# Side-chain replacements in a minibinder against RNA 2',3'-cyclic phosphodiesterase

The target is a bacterial RNA 2',3'-cyclic phosphodiesterase.

Target sequence: MSTRTCRLFIAVPTADSLKKRLGELQCRLATGISGLRWTRPESFHVTLCFLGDQTEDSLEKIASAVLSVGRSSQAFSSTCRGLGAFPSSRRARVLWAGLSAGDQWAALHHRLVDGLRDCGIRFRANSFHPHLTLGRARKCPLDLRRLTDDSEPADCGELEVDRIILYESRLQPGGAIHTPRVMARLQPRPA

Starting binder sequence: HYYIFLRLFREFFRYYREGDEEGEEEAEREIYRYYEEYGGDPKKLEEFFNEMENYAQEVEEAEEEDDEDIEEDLEEFFAEFFEDNN

A model of the two together, with the target as the first chain:
């Protein structure tokens, strides 16, 4: 019997206009930074839940939970602005762009966690910090305080949070490829 | 005091690597207890653990890092936290 697993996460995708603006930001930052591997614009996303390896038998339950959360969640707008780093700006491994509307992000995240747990999906639910990864350190951590302490934060535009996608992640030479499995639209905001 | 906290953090991270959630939670509680006992701000410690968890998740998401020692990164992050807050 084959015991196949799929590496899954749930995220908000970016519109083409935001991909372009973030790509332009990456190009500007790259003139002053070496040692980062920049996220490909087609891969930009905001992770809501990382599920890790799940059995293929669980896909239907996970898909149903994602669709249910979409039906019960209101769309919102988030301003993409400012730069941060993980684990710290002084020794950065990850460079990311910040996102406004934290309470709405948290509500969406919590609905997903609750929905997945209610149907028996097990995963590590870390503290949630909404962010959009721009690049990762290749070899050595970098001191990026010059970028993250900037009192004039970069303006990256608006992210419309109007859908959530269940992605499968597959590792290939040259990086991970994210394949959408299910898309759930959030409910339109009242006018 | 730093070396006591470093030993506690290493114990926490050992459980983290082993996937032992019960041990991890118990070790984390011990770090909080000791930190508060020495007059540390538990809100600052919570922020540290939150950032650590987000970084660890990014490492898992990437999975393109081959043998980078996440433990070294986190120990340096802890040293930075301790220096800045003590």
């Amino acid at each position: 019997m084959s015991t196949r697993t799929c590496r899954l996460f749930i995220a908000v995708p970016t519109a083409d206009s935001l991909k372009k603006r973030l790509g332009e930001l990456q190009c500007r930052l790259a003139t002053g930074i070496s040692g980062l591997r920049w996220t490909r614009p087609e891969s930009f996303h905001v992770t809501l839940c990382f599920l890790g390896d799940q059995t293929e038998d669980s896909l239907e339950k996970i898909a149903s939970a994602v669709l249910s959360v979409g039906r019960s969640s209101q769309a919102f707008s988030s301003t993409c602005r400012g730069l941060g780093a993980f684990p710290s700006s002084r020794r950065a491994r990850v460079l990311w762009a910040g996102l406004s509307a934290g309470d709405q992000w948290a509500a969406l995240h919590h609905r997903l966690v609750d929905g997945l747990r209610d149907c028996g999906i097990r995963f590590r639910a870390n503290s949630f910090h909404p962010h959009l990864t721009l690049g990762r350190a290749r070899k050595c951590p970098l001191d990026l305080r010059r970028l993250t302490d900037d009192s004039e934060p970069a303006d990256c535009g608006e992210l419309e949070v109007d859908r959530i996608i269940l992605y499968e992640s597959r590792l290939q030479p040259g990086g991970a490829i994210h394949t959408p499995r299910v898309m759930a639209r959030l409910q339109p905001r009242p006018a | 005091h730093y070396y006591i906290f470093l030993r506690l953090f290493r114990e926490f991270f050992r459980y983290y690597r082993e996937g032992d959630e019960e041990g991890e939670e118990e070790a984390e509680r011990e770090i909080y207890r000791y930190y508060e006992e020495y007059g540390g701000d538990p809100k600052k410690l919570e922020e540290f653990f939150n950032e650590m968890e987000n970084y660890a998740q990014e490492v898992e998401e990437a999975e393109e890092e081959d043998d980078e020692d996440i433990e070294e990164d986190l120990e340096e992050f802890f040293a930075e936290f301790f220096e800045d807050n003590n």

All structures and effects described here are computed, not measured in experiments.

## Design 1

Y16V+E60N+E61W is predicted to impair binding severely. In the starting binder, our baseline, Tyr16 rests against target Arg124. Glu60 and Glu61, on the binder's third helix, lie against target Phe50 and hydrogen-bond to Arg7 through their backbones, with Glu61 also bonding to Thr47. The new design has no reliable placement, so the damage cannot be traced to one replacement.

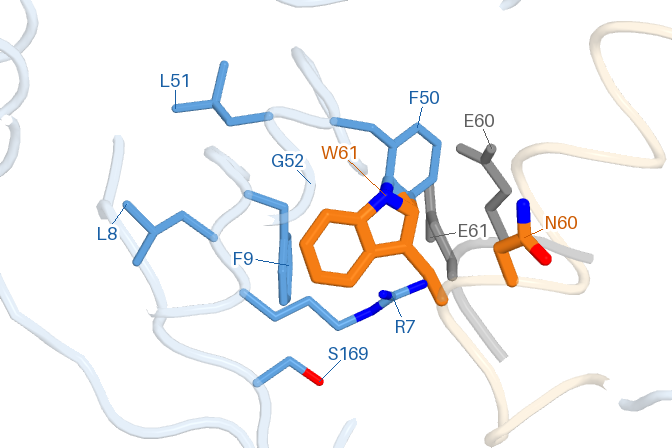
E61W and E60N near target Arg7, Phe9 and Phe50, with old side chains gray, new ones orange and target residues blue. Each close-up shows one of several predicted models, with close polar atoms joined by dashes; the discussion ignores those that don't recur across predictions.

## Design 2

With Y16H+N54L+E80D, predicted affinity is lower. Binder His16 still meets target Arg124. Leu54 keeps the contact with target Phe86 and adds His129, but cannot make asparagine's hydrogen bond to Ser127. The shorter Asp80 leaves target Ser88 and Arg90 for Arg91. Lost hydrogen bonds may outweigh the new contacts.

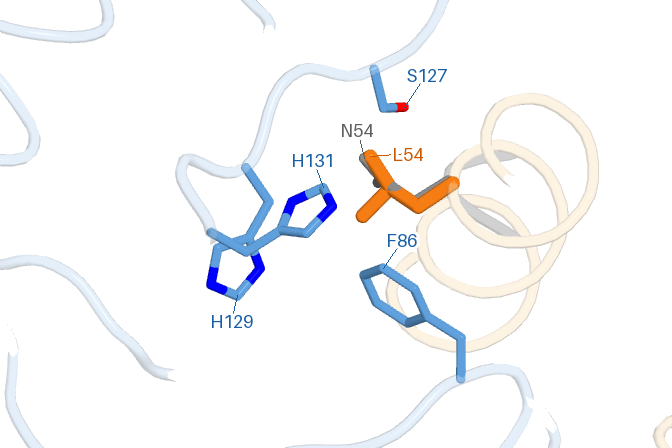
N54L beside target Phe86, Ser127 and His129.

## Design 3

E24N+E58F+E76D gives much lower predicted affinity. No dependable pose emerges, but the baseline shows what is removed. Binder Glu24 forms a salt bridge with target Arg124, and Glu76 touches Arg91. Glu58, on the third helix, hydrogen-bonds to target His131 and Thr133 and pairs with Arg136. A phenylalanine ring cannot supply those polar interactions.

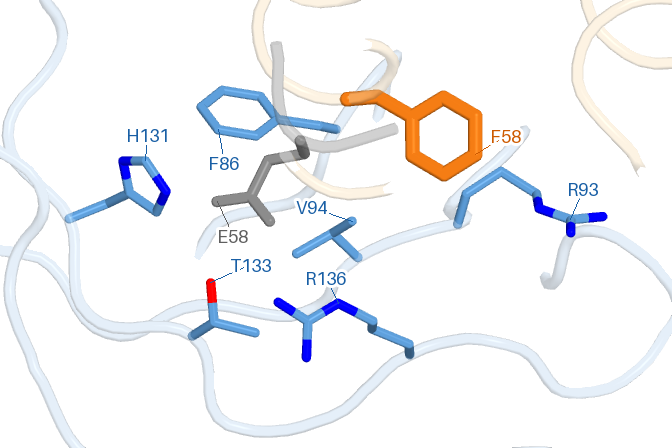
E58F among target Val94, His131, Thr133 and Arg136.

## Design 4

Y55L+E61H leaves predicted affinity about the same. In the baseline, binder Tyr55 lies against target Phe86, Pro87, Arg93 and Val94. The binder now sits differently, and neither Leu55 nor His61 holds a lasting contact. The tie therefore says little about how these residues would suit the original site, and the baseline stays.

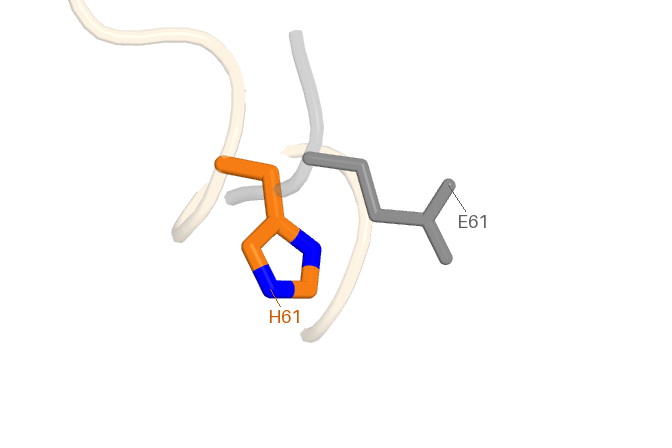
E61H with the old binder overlaid on the new pose, and no target residue near enough to draw.

## Design 5

For E58N+E64F+E76A, predicted affinity is lower. The binder shifts to another pose, in which none of the new residues engages the target consistently. Its loop residue Glu64 only grazed target Arg37 and Gly175, so the lost charge and reach of Glu58 are a more plausible cause, though this is not isolated.

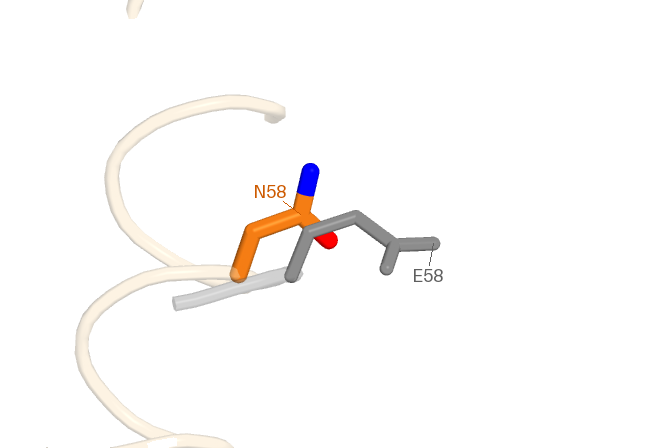
E58N with the old binder superimposed on the new pose, and no target residue within drawing range.

## Design 6

Y16L+E80M is predicted to impair binding. Binder Leu16 only brushes target Arg124, where tyrosine offered a broad ring. Met80, on the fourth helix, lies along target Arg90 and Arg91 but loses the Ser88 hydrogen bond. Binder Asp73 and Glu76 gain salt bridges to Arg91, apparently too little compensation, as Asn50 and Asn54 also lose bonds to target Ser127.

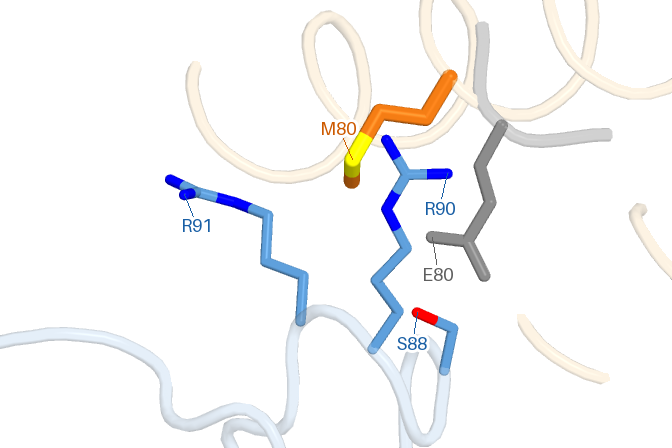
E80M beside target Ser88, Arg90 and Arg91.

## Design 7

Predicted affinity is far lower with Y55A+E58V, and the complex cannot be modelled with confidence. Alanine removes the binder's ring from target Phe86 and Pro87, while valine has no polar group for His131, Thr133 or Arg136. These residues sit a helical turn apart, so the pair probably weakens one continuous binding face.

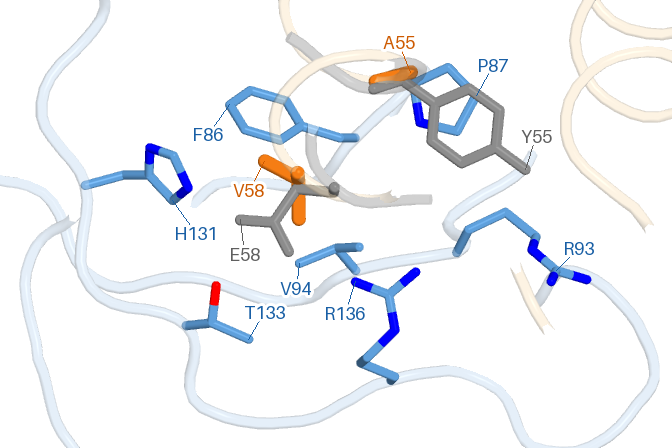
E58V and Y55A facing target Phe86, Pro87, His131 and Arg136.

## Design 8

E51Q+N54Y+E80K lowers predicted affinity. Binder Gln51 touches target Phe86 and Pro87 but lacks glutamate's hydrogen bond to His129. Tyr54 spreads over Phe86, Ser127 and His129 without bonding to the serine. Lys80 gives up target Ser88 and scarcely reaches Arg91, plausibly because a positive side chain suits this arginine-bearing loop poorly.

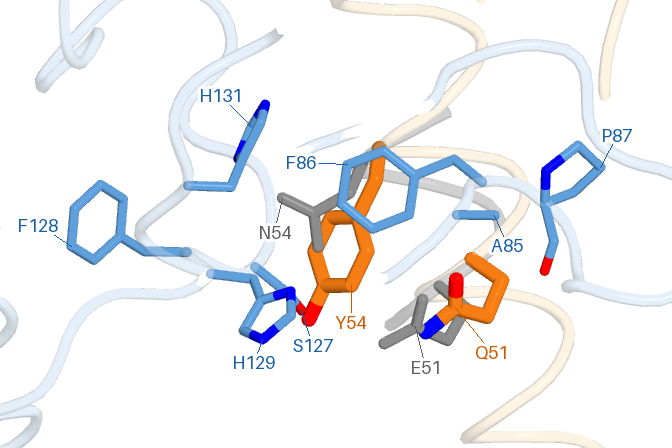
N54Y and E51Q near target Phe86, Pro87, Ser127 and His129.

## Design 9

With E61R+E64D, predicted affinity is essentially unchanged, and the baseline is kept. The binder adopts a different pose, with neither new residue in steady contact. As in design 4, replacing binder Glu61 accompanies a rearrangement, suggesting that its contacts with target Thr47 and Phe50 help define the original orientation.

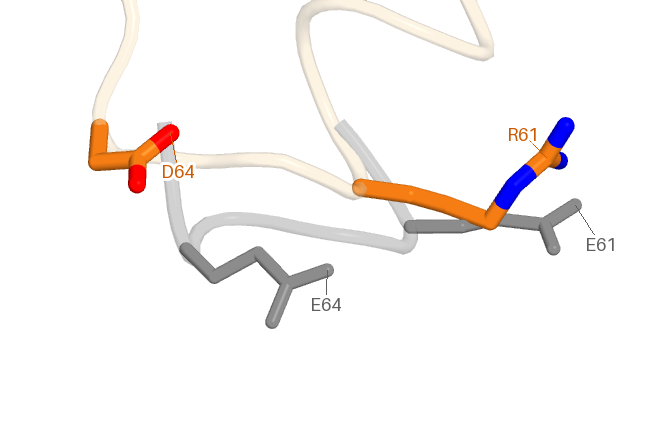
E61R and E64D with the old binder laid over the new pose, and no target residue close enough to show.

## Design 10

E53K+E58M is predicted to impair binding greatly. No trustworthy pose is found. In the baseline, binder Glu53 contacts target Asn126 and hydrogen-bonds to Ser127, and lysine reverses its charge. Methionine roughly matches the length of binder Glu58 but lacks its carboxylate, so length alone may be insufficient there.

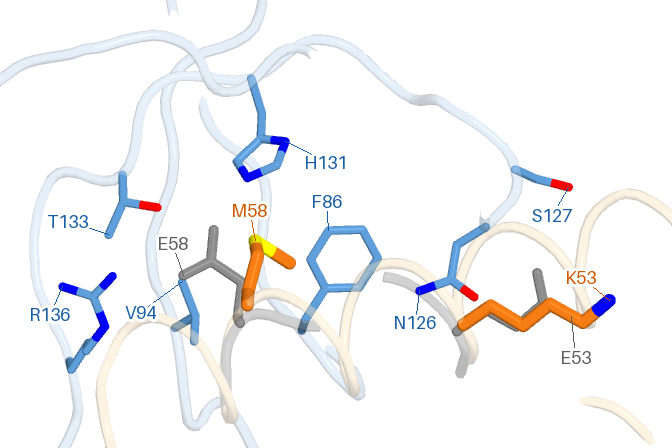
E58M and E53K near target Asn126, Ser127, His131 and Arg136.

## Design 11

Predicted affinity is much lower for E51D+E58F, which also lacks a credible pose. Aspartate shortens the binder side chain that reached target His129. Phe58 recurs from design 3 with a different companion and the same outcome, strengthening the suspicion that this polar site needs its glutamate.

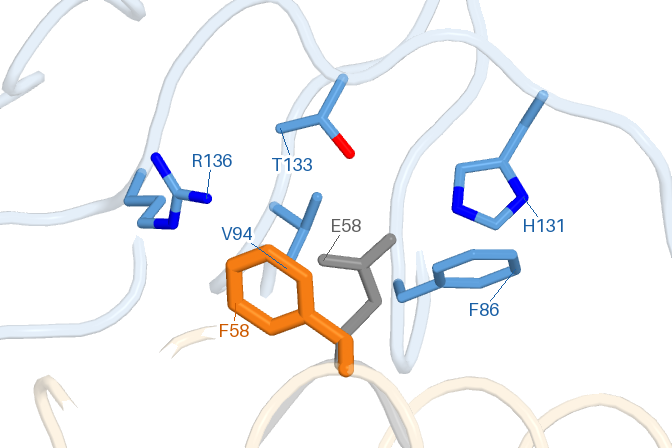
E58F facing target Phe86, His131, Thr133 and Arg136.

## Design 12

E28K+E51Y is predicted to improve binding, and both replacements enter the baseline. Binder Tyr51 trades the hydrogen bond to target His129 for ring contacts with Phe86, Trp96 and His129. Nearby, binder Asn50 gains hydrogen bonds to His129 and the Phe128 backbone. Position 28 has no lasting target contact before or after, so tyrosine's fit to this aromatic patch is the likelier cause, although it is not tested alone.

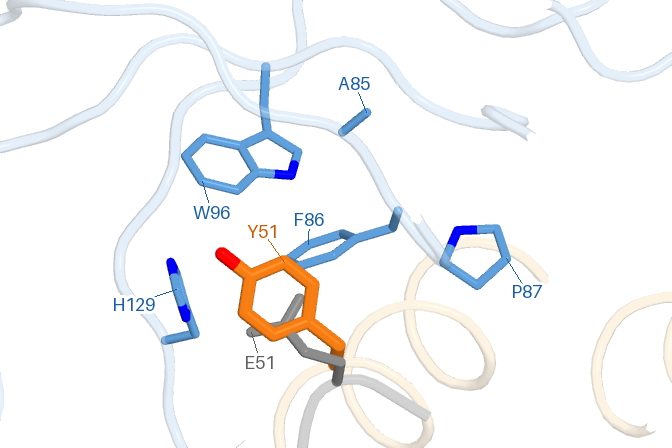
E51Y among target Phe86, Trp96 and His129.

## Design 13

E64D+E80D+D84E has no appreciable effect on predicted affinity and is not carried forward. In the new baseline, binder Glu64 pairs with target Arg37 and Asp84 with Arg90, and both salt bridges are lost here. Asp80 drops the Ser88 hydrogen bond but pairs with Arg90 and Arg91, while binder Glu76 also bridges to Arg91. The gains and losses seem to cancel.

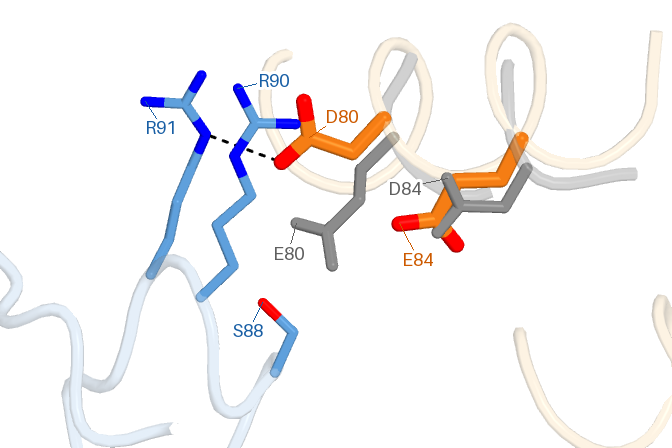
E80D and D84E beside target Ser88, Arg90 and Arg91.

## Design 14

With Y51W+E60W+E76Q, predicted affinity is far lower. Binder Trp51 keeps the aromatic contacts and adds hydrogen bonds to the target backbone at Ala85 and Pro87. However, binder Asn50 loses its bonds to Phe128 and His129, Trp60 leaves target Phe50, and Glu80 loses its salt bridge to Arg90. Gln76 still touches target Arg91. The bulky rings may disturb the fit, but the contacts do not fully explain so large a drop.

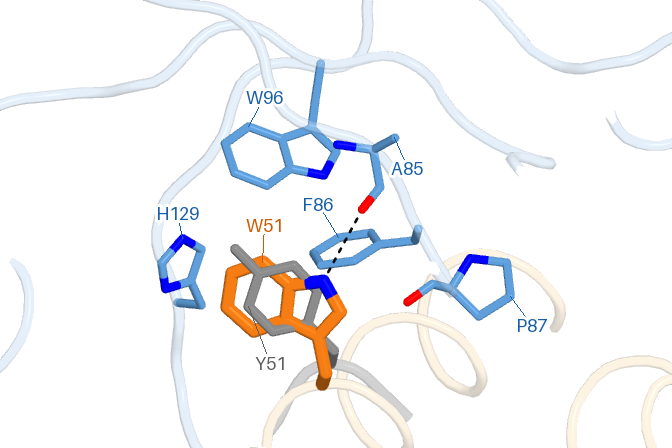
Y51W near target Ala85, Phe86, Pro87 and Trp96.

## Design 15

Predicted affinity is higher with N50M+E60R+E63G, which becomes the baseline. Binder Met50 exchanges hydrogen bonds for packing against target Ser127 and His129, while Tyr51 loses touch with His129. Arg60 retains the Phe50 contact and backbone bond to Arg7, despite approaching the like-charged target Arg124. Gly63, in the binder's loop, gives up a salt bridge to Arg7. Methionine's packing or glycine's flexibility may help, but the contacts offer no clear explanation.

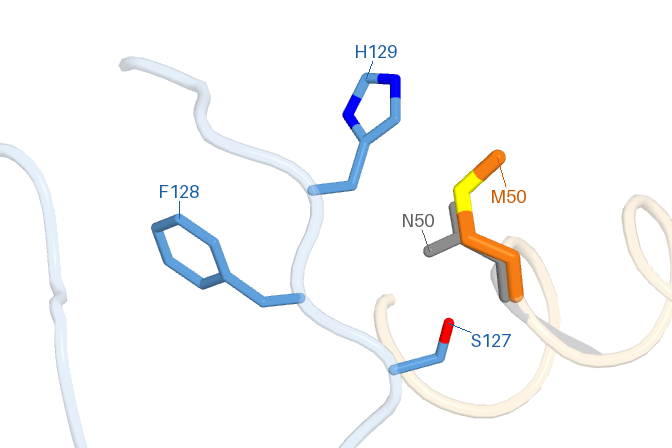
N50M beside target Ser127, Phe128 and His129.

## Design 16

Y16F+D69E+E76L yields similar predicted affinity, so the baseline stands. Binder Phe16 keeps a ring against target Arg124 but loses the hydrogen bond that Tyr16 makes through a backbone atom. The longer Glu69 forms a salt bridge with target Arg93, which aspartate hardly reached, and Leu76 still meets Arg91. These changes may be minor or may offset each other.

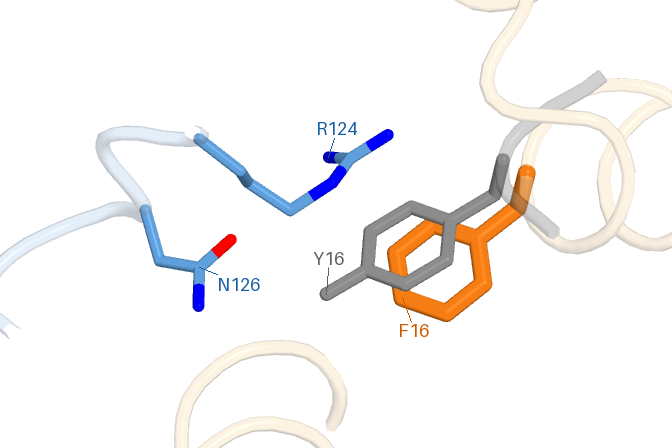
Y16F next to target Arg124 and Asn126.

## Design 17

I31M+R60E+F77A is predicted to impair binding. Binder position 31 stays clear of the target. Restoring Glu60 removes the like-charge pairing with target Arg124 and preserves the other contacts there. Ala77, on the fourth helix, keeps target Pro87 but loses Ser88. The missing ring is a plausible cause, though a benefit from Arg60 or an effect on the binder's fold cannot be excluded.

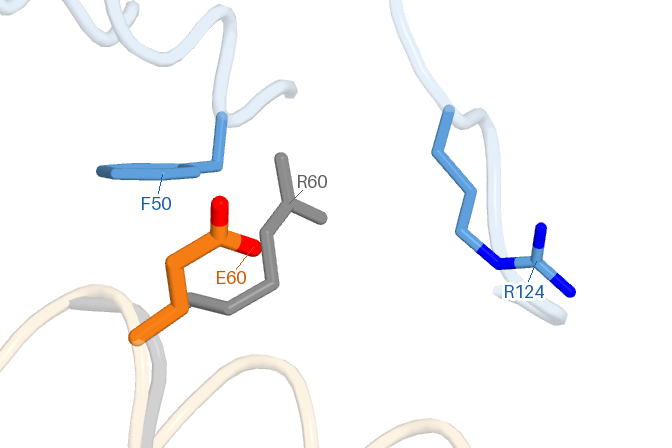
R60E near target Phe50 and Arg124.

## Design 18

For E24D+Q57V+E61D, predicted affinity is lower. Binder Asp24 preserves the salt bridge to target Arg124, although Tyr16 loses its hydrogen bond there. Val57 touches target Phe50 and Asn126 but cannot bond to the latter as glutamine does. Asp61 abandons target Arg7, Thr47 and Phe50 for a salt bridge with Arg136, suggesting that charge alone does not substitute for glutamate's reach.

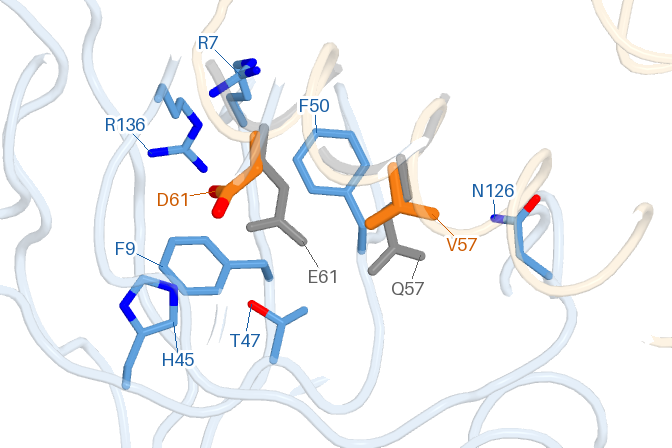
E61D and Q57V near target Thr47, Phe50, Asn126 and Arg136.

## What the predictions favor

The best design is design 15, carrying E28K+N50M+E51Y+E60R+E63G. Its predicted affinity is much higher than that of the starting binder, and its interface is modelled with confidence.

Final binder sequence: HYYIFLRLFREFFRYYREGDEEGEEEAKREIYRYYEEYGGDPKKLEEFFMYMENYAQEVREAGEEDDEDIEEDLEEFFAEFFEDNN

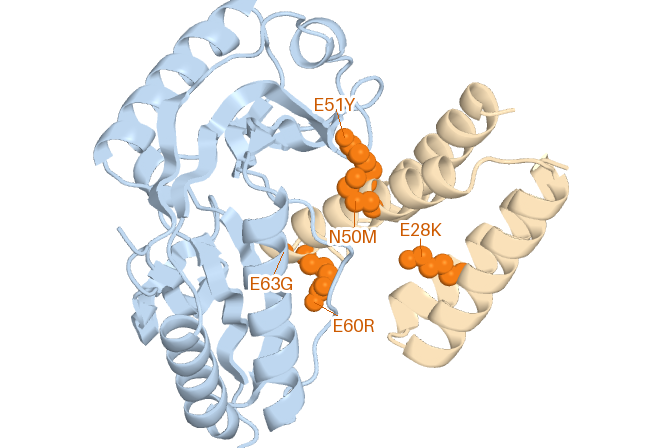
The whole final complex, with the target pale blue, the binder pale orange and side chains that differ from the start as orange spheres.

Because replacements always come in groups, preferences at single positions are inferences. The binder's third helix carries most of the interface. The strongest pattern favors Glu58, facing target His131, Thr133 and Arg136: every design replacing it has lower predicted affinity. Binder Glu61 appears to hold the orientation at target Thr47 and Phe50, while polar Glu53, Asn54 and Gln57 supply hydrogen bonds to the Asn126–Ser127 loop.

The target's aromatic patch around Phe86 and Trp96 favors binder Tyr51, with Tyr55 alongside against Pro87 and Met50 against His129. The combination of Met50, Arg60 and Gly63 is favored as a set.

At the edges, the predictions favor acids and rings facing the target's arginines. Binder Glu24 and an aromatic residue at 16 meet Arg124, Glu64 meets Arg37, Asp73 meets Arg93, and acids at 80 and 84 meet Arg90. Binder Phe77 covers target Pro87 and Ser88.

The predictions discourage removing the carboxylate at binder position 58 or 80, shortening Glu61, shrinking Tyr55 or Phe77 to alanine, putting leucine or tyrosine at 54, and introducing tryptophan at 51 and 60 together. An added salt bridge or hydrogen bond is not enough to raise predicted affinity if established contacts are lost with it.